Biochemist: The target is the jacalin-type lectin domain of mouse prostatic spermine-binding protein.

Target sequence: NVLGNAAGKYFYVQGEDQGQLKGMRIFLSVFKFIKGFQLQFGSNWTDVYGTRSDNFIDFLLEDGEHVIKVEGSAVICLTSLTFTTNKGRVATFGVRRGRYFSDTGGSDKHLVTVNGMHAPGLCVRGIGFKWGN

Starting minibinder: GAVEVEEDELPPARPRDPDRIVEVRLRDPDGRETTATLAIRGDRALVLLDNLRWYAFRLDRRGRLRLQPGSSRLDRSDPVMRAVLRVARRRLLQ

Structure prediction before any mutation:
């Protein structure tokens, strides 16, 4: 399921066969909309999903750390993402505006990868989450 | 007829947030609806349309919207686009 906006160009982030999710790089507009992102699996960064920008922030997971909950918000683009980890870290990118959403895999599950919808050249419009052991 | 406009400014995310976000719903006389999001900071605005076109503007000293490089092609003869521009300009002048 894609949360936020369901329309756009679909993507599924490949890379889980290269190792565990180790982090992400979130590309922001000057107005803090989520333009794009990359994931890191093992030691390898994926392609950019959405649109790259010079304004980005990395969120790197520690050893044994996994994302267990994601929240976000959207207008035409995603406006925020918030990651909560099993070690109690909470990190927010962008600014919460618009329609709120959240997702979790439940007990003993953590974020494996994501899919979503993007508007090429503009932003990420929607995002969905794959949860696993 | 005129293009009908409904504006809904989202609450600021925090006190003193320099960014204003306005959702705009526009209906042309034929009943076609367009939705836009305007993000406004100082003399700059980003306009995002539901047809995935976007426009970056800066308000010049004479109060005119100056389209910035990288923006989608702007059709100034389109009454819906004229209404979007009027909203953007008014919000930038606030």
């Amino acid at each position: 399921n894609v949360l936020g906006n369901a329309a756009g160009k679909y993507f599924y982030v490949q890379g889980e066969d290269q190792g565990q999710l180790k982090g992400m790089r979130i590309f922001l507009s000057v107005f803090k909309f989520i333009k794009g992102f990359q994931l890191q699996f093992g030691s390898n960064w994926t392609d950019v999903y959405g649109t790259r920008s010079d304004n980005f922030i990395d969120f790197l997971l520690e050893d044994g750390e996994h994302v267990i909950k994601v929240e976000g918000s959207a207008v035409i683009c995603l406006t925020s993402l918030t990651f909560t980890t099993n070690k109690g870290r909470v990190a927010t990118f962008g600014v919460r505006r618009g329609r709120y959403f959240s997702d979790t895999g439940g007990s003993d599950k953590h974020l494996v990868t994501v899919n979503g919808m993007h508007a090429p050249g503009l932003c990420v419009r929607g995002i969905g989450f794959k949860w696993g052991n | 007829g005129a293009v009908e406009v409904e504006e809904d400014e989202l609450p600021p995310a925090r006190p003193r947030d320099p960014d204003r976000i306005v959702e705009v719903r526009l209906r042309d006389p034929d009943g076609r609806e367009t939705t836009a999001t305007l993000a406004i900071r100082g003399d700059r605005a980003l306009v995002l349309l539901d047809n995935l076109r976007w426009y970056a503007f800066r308000l010049d000293r004479r109060g005119r919207l100056r389209l910035q490089p990288g923006s989608s092609r702007l059709d100034r003869s389109d009454p819906v686009m004229r209404a979007v521009l009027r909203v953007a300009r008014r919000r930038l002048l606030q």

Nothing here is measured; all structures and effects on binding are computed predictions.

What does the binder mutation R41→H do?

Structural biologist: It is predicted to bind worse than the starting design, our reference. R41, on strand 3, hydrogen-bonds to the backbone of target V30 and lies against target F31. Histidine touches both but loses the hydrogen bond, probably for lack of reach. Contacts elsewhere shift too.

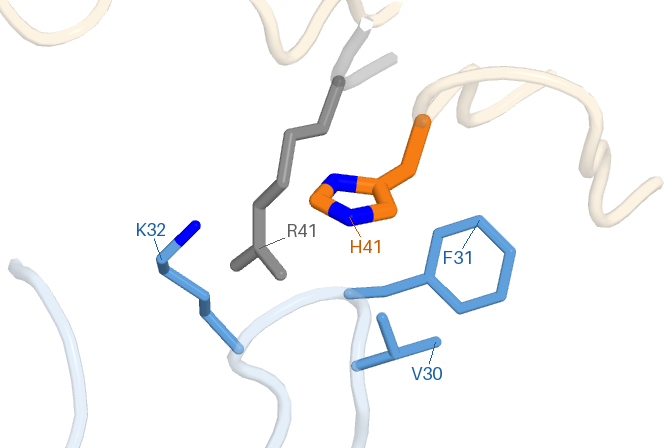
R41→H, with the old side chain in gray, the new one in orange and target V30, F31 and K32 in blue. These views use one predicted model apiece and draw its polar contacts as dashes; some don't hold up in repeat predictions, and the text doesn't count them.

Biochemist: What about A13→W together with T37→M?

Structural biologist: A large predicted loss. In the reference, loop residue A13 touches target V95, and T37 on strand 3 meets target V75 and I76. The mutant cannot be placed reliably on the target. Either larger side chain might crowd the interface.

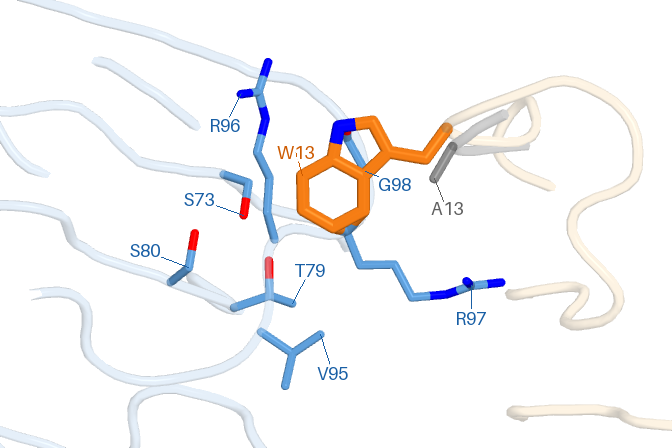
A13→W, with the old binder overlaid on the new pose, beside target S73, T79, S80 and V95 to G98.

Biochemist: And L48→W, on strand 4?

Structural biologist: This is expected to be a much weaker binder. L48 sits against a hydrophobic patch formed by target F33, I76 and L122. With tryptophan no dependable binding mode emerges, which suggests its rings are too bulky for that space.

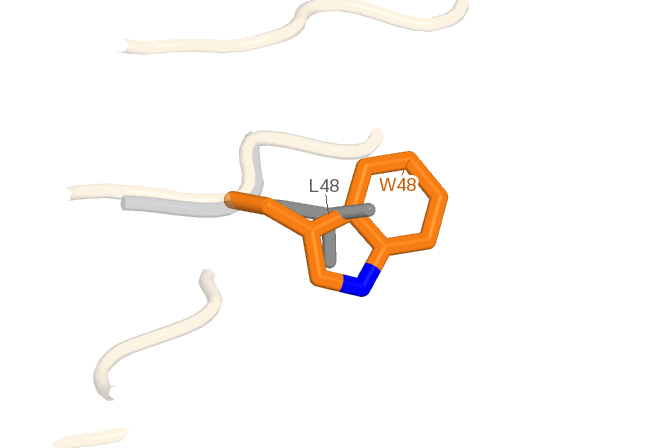
L48→W, with the old binder overlaid on the new pose and no target residue near enough to draw.

Biochemist: How does L10→Q with L46→A fare?

Structural biologist: It is predicted to bind far worse. L10 on strand 1 rests on target R97, and L46 on strand 4 on target F31 and F33. The mutant's placement is uncertain. Both mutations remove hydrophobic surface, a plausible cause, but their effects cannot be separated.

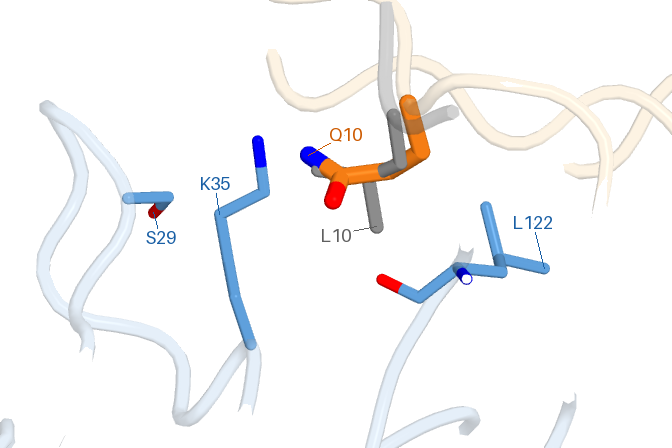
L10→Q, with the old binder overlaid on the new pose, beside target S29, K35 and L122.

Biochemist: What happens with D50→M, in a loop?

Structural biologist: The predicted loss is large. D50 only grazes target I76, yet the mutant has no trustworthy docked position. So slight a contact does not explain the result.

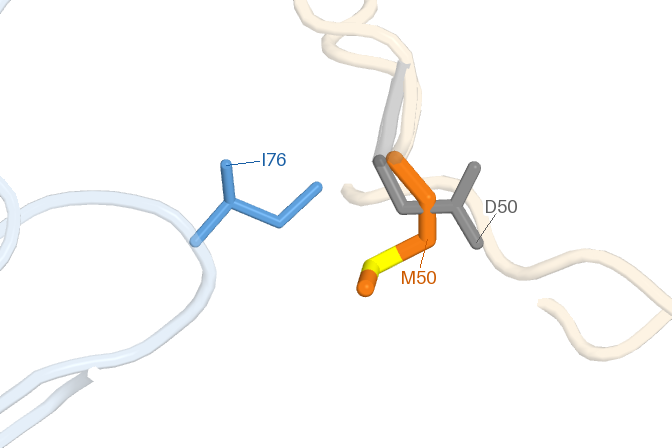
D50→M, shown with target I76.

Biochemist: And L10→R alone?

Structural biologist: It is predicted to bind much worse. Where leucine lies against target R97, arginine would bring two positive charges together. Repulsion is only an inference, since the mutant's orientation is unclear; losing the nonpolar side chain could also matter.

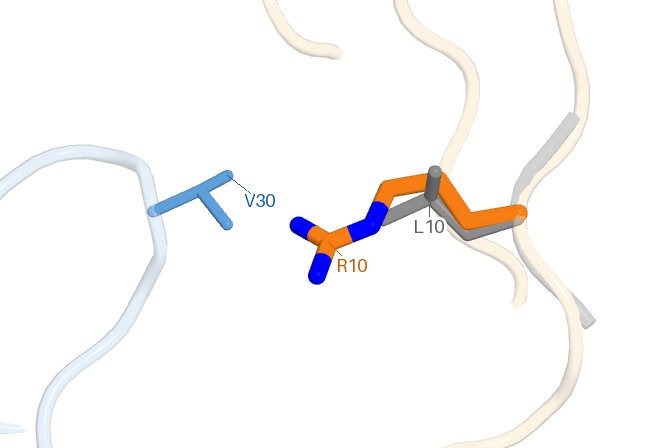
L10→R, with the old binder overlaid on the new pose, beside target V30.

Biochemist: What about P11→D with D19→L?

Structural biologist: A predicted gain, and this mutant becomes the reference. On strand 1, D11 keeps proline's backbone hydrogen bond to target R97, adding a salt bridge to it and a hydrogen bond to the backbone of target G98. In the loop, L19 also keeps its backbone bond to R97, and now nestles against target F33 and R97. Binder R14 gains a hydrogen bond to the backbone of target R96, while binder L10 and A13 let go of target R97 and V95. Charge pairing and nonpolar packing could both contribute.

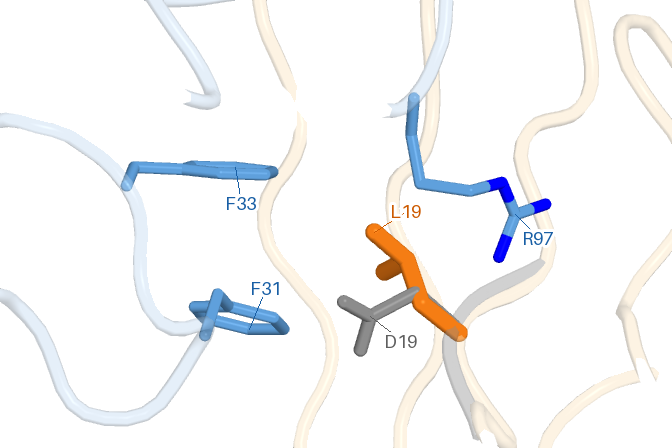
D19→L, with the old binder overlaid on the new pose, beside target F31, F33 and R97.

Biochemist: How does R44→S compare?

Structural biologist: It is expected to be a weaker binder. From strand 4, R44 reaches target V30 and F31, whereas serine touches only F31. Arginine's length probably supplies useful packing surface.

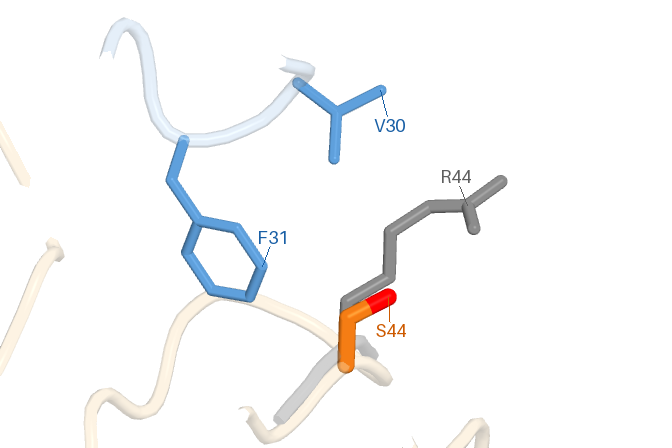
R44→S, shown with target V30 and F31.

Biochemist: And E9→L, on strand 1?

Structural biologist: It is predicted to bind slightly better, so L9 joins the reference. Neither glutamate nor leucine touches the target consistently, leaving the small gain unexplained.

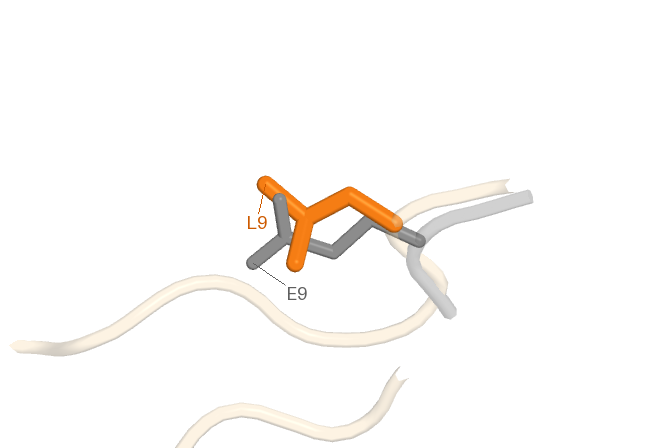
E9→L, with no target residue near enough to draw.

Biochemist: What does D11→P, restoring the original residue, do?

Structural biologist: That gives a predicted loss. Proline makes a backbone hydrogen bond to target R97, but the salt bridge disappears. So do the hydrogen bonds from binder P12 and R14 to target R97 and R96. Because L19 stays, this isolates a contribution from the aspartate, which may hold the neighbouring loop in place.

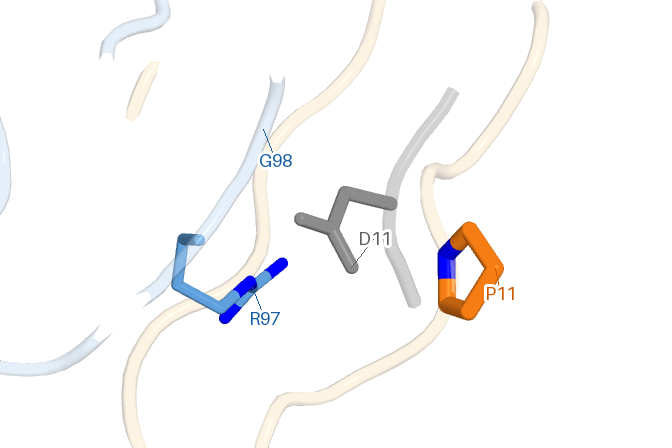
D11→P, shown with target R97 and G98.

Biochemist: What about L19→Y?

Structural biologist: The mutant is predicted to bind far worse. Tyrosine retains leucine's contacts with target F33 and R97 and adds target F31. However, binder D11 loses its salt bridge, and binder P12 and R14 lose their hydrogen bonds. The larger ring seems to gain packing at the expense of that polar network.

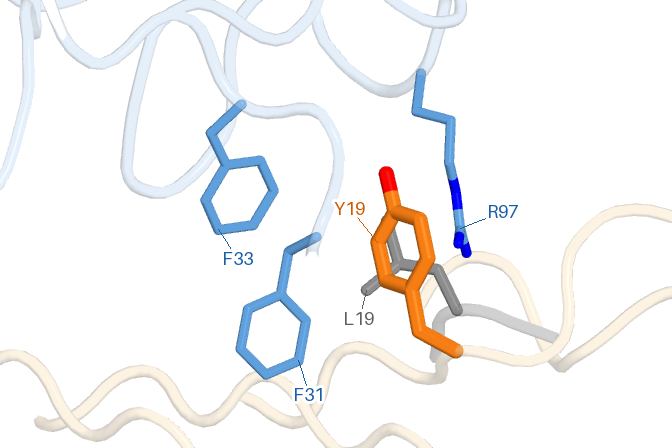
L19→Y, shown with target F31, F33 and R97.

Biochemist: And A56→E, on strand 5?

Structural biologist: This is expected to be a stronger binder, and it becomes the reference. Alanine has no consistent contact, while glutamate reaches target F31, presumably laying its methylene groups against the ring. Binder L52 also picks up target A7. No salt bridge appears, so length may matter more than charge.

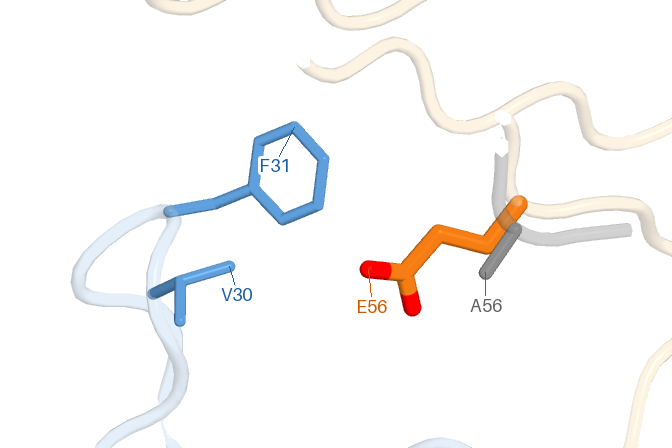
A56→E, shown with target V30 and F31.

Biochemist: How does R41→S with L46→V fare?

Structural biologist: There is a large predicted loss. In the reference, R41 bonds to the backbone of target V30 and touches target F31 and K32, while L46 spans target F31, F33, I76 and L122. The mutant finds no convincing fit. Both replacements are shorter and may fall short of those partners, though neither can be blamed alone.

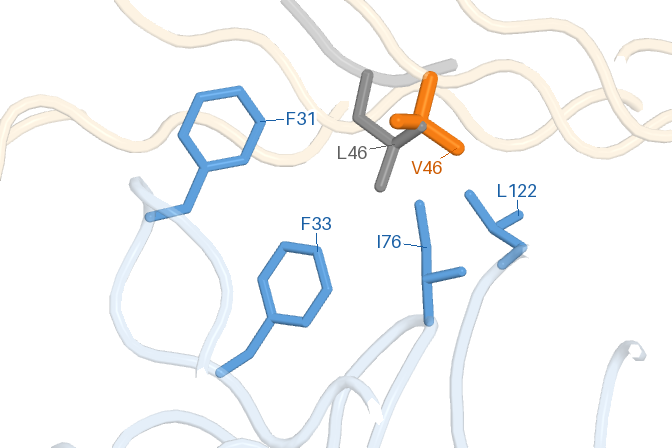
L46→V, shown with target F31, F33, I76 and L122.

Biochemist: What about L46→Y with E56→Y?

Structural biologist: That pair is expected to make a much weaker binder. L46 sits amid the target's hydrophobic patch, and both it and E56 touch target F31. Two tyrosines might overcrowd the area, but the modelled complex is too uncertain to show how, or which matters more.

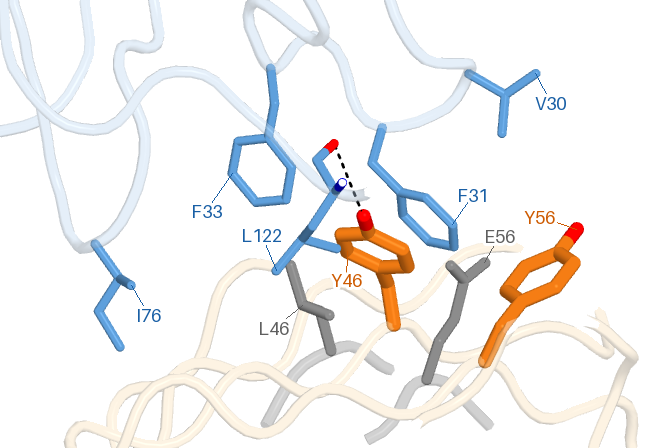
L46→Y and E56→Y, shown with target V30, F31, F33, I76 and L122.

Biochemist: And T37→S?

Structural biologist: Predicted binding is about the same, and the reference keeps threonine. Both residues touch target I76, so the extra methyl group appears dispensable. Elsewhere, contacts are traded with no clear net effect.

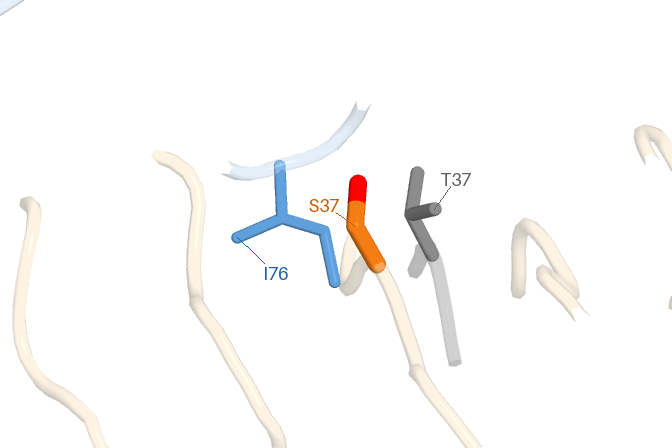
T37→S, shown with target I76.

Biochemist: What does A13→P do?

Structural biologist: It is predicted to bind worse. Either residue merely brushes target R97, but in the mutant binder D11 loses its hydrogen bond to target G98, and binder I21 and L52 lose target V75 and A7. Proline's constrained backbone may reshape the loop and shift the binder.

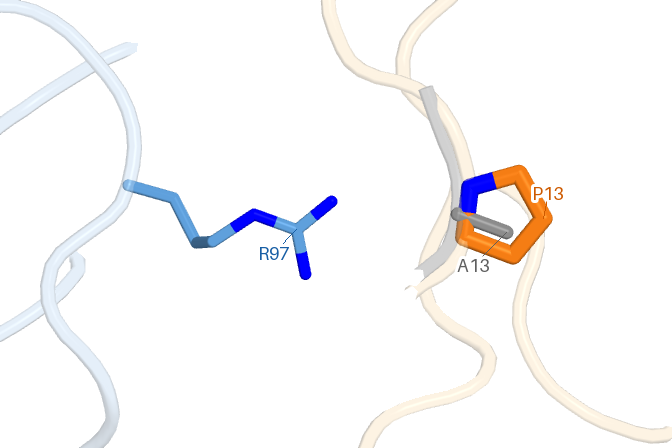
A13→P, shown with target R97.

Biochemist: Which design is best overall?

Structural biologist: The one carrying E9→L, P11→D, D19→L and A56→E. It is predicted to bind far better than the start, and its interface is modelled with confidence.

Final sequence: GAVEVEEDLLDPARPRDPLRIVEVRLRDPDGRETTATLAIRGDRALVLLDNLRWYEFRLDRRGRLRLQPGSSRLDRSDPVMRAVLRVARRRLLQ

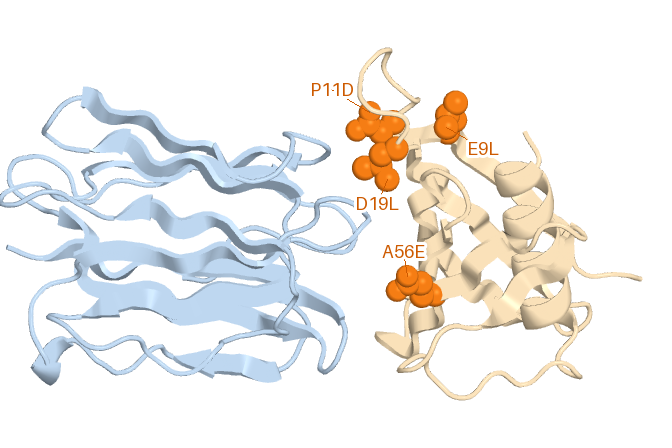
The whole final complex, with the target in pale blue, the binder in pale orange and side chains that differ from the start as orange spheres.

Biochemist: So what does this target want from a binder?

Structural biologist: The predictions favor a polar network around target R97 beside closely fitted hydrophobic packing. For the network, they favor aspartate at binder position 11, supported by the D17 salt bridge and hydrogen bonds from P12 and R14. Leucine at 19 links target R97 to F33, though its benefit over aspartate is never isolated.

Against target F31, F33, I76 and L122, they favor leucines at binder positions 46 and 48, although the evidence for 46 comes only from double mutants. Around target V30 and F31, they prefer long side chains: binder R41, R44 and E56. Position 37 accepts threonine or serine.

They disfavor large aromatics at binder positions 19 and 48, proline at 11 or 13, and shorter residues at 41 and 44. They also favor keeping binder D50 over methionine and, slightly, leucine at 9, for reasons the contacts do not reveal.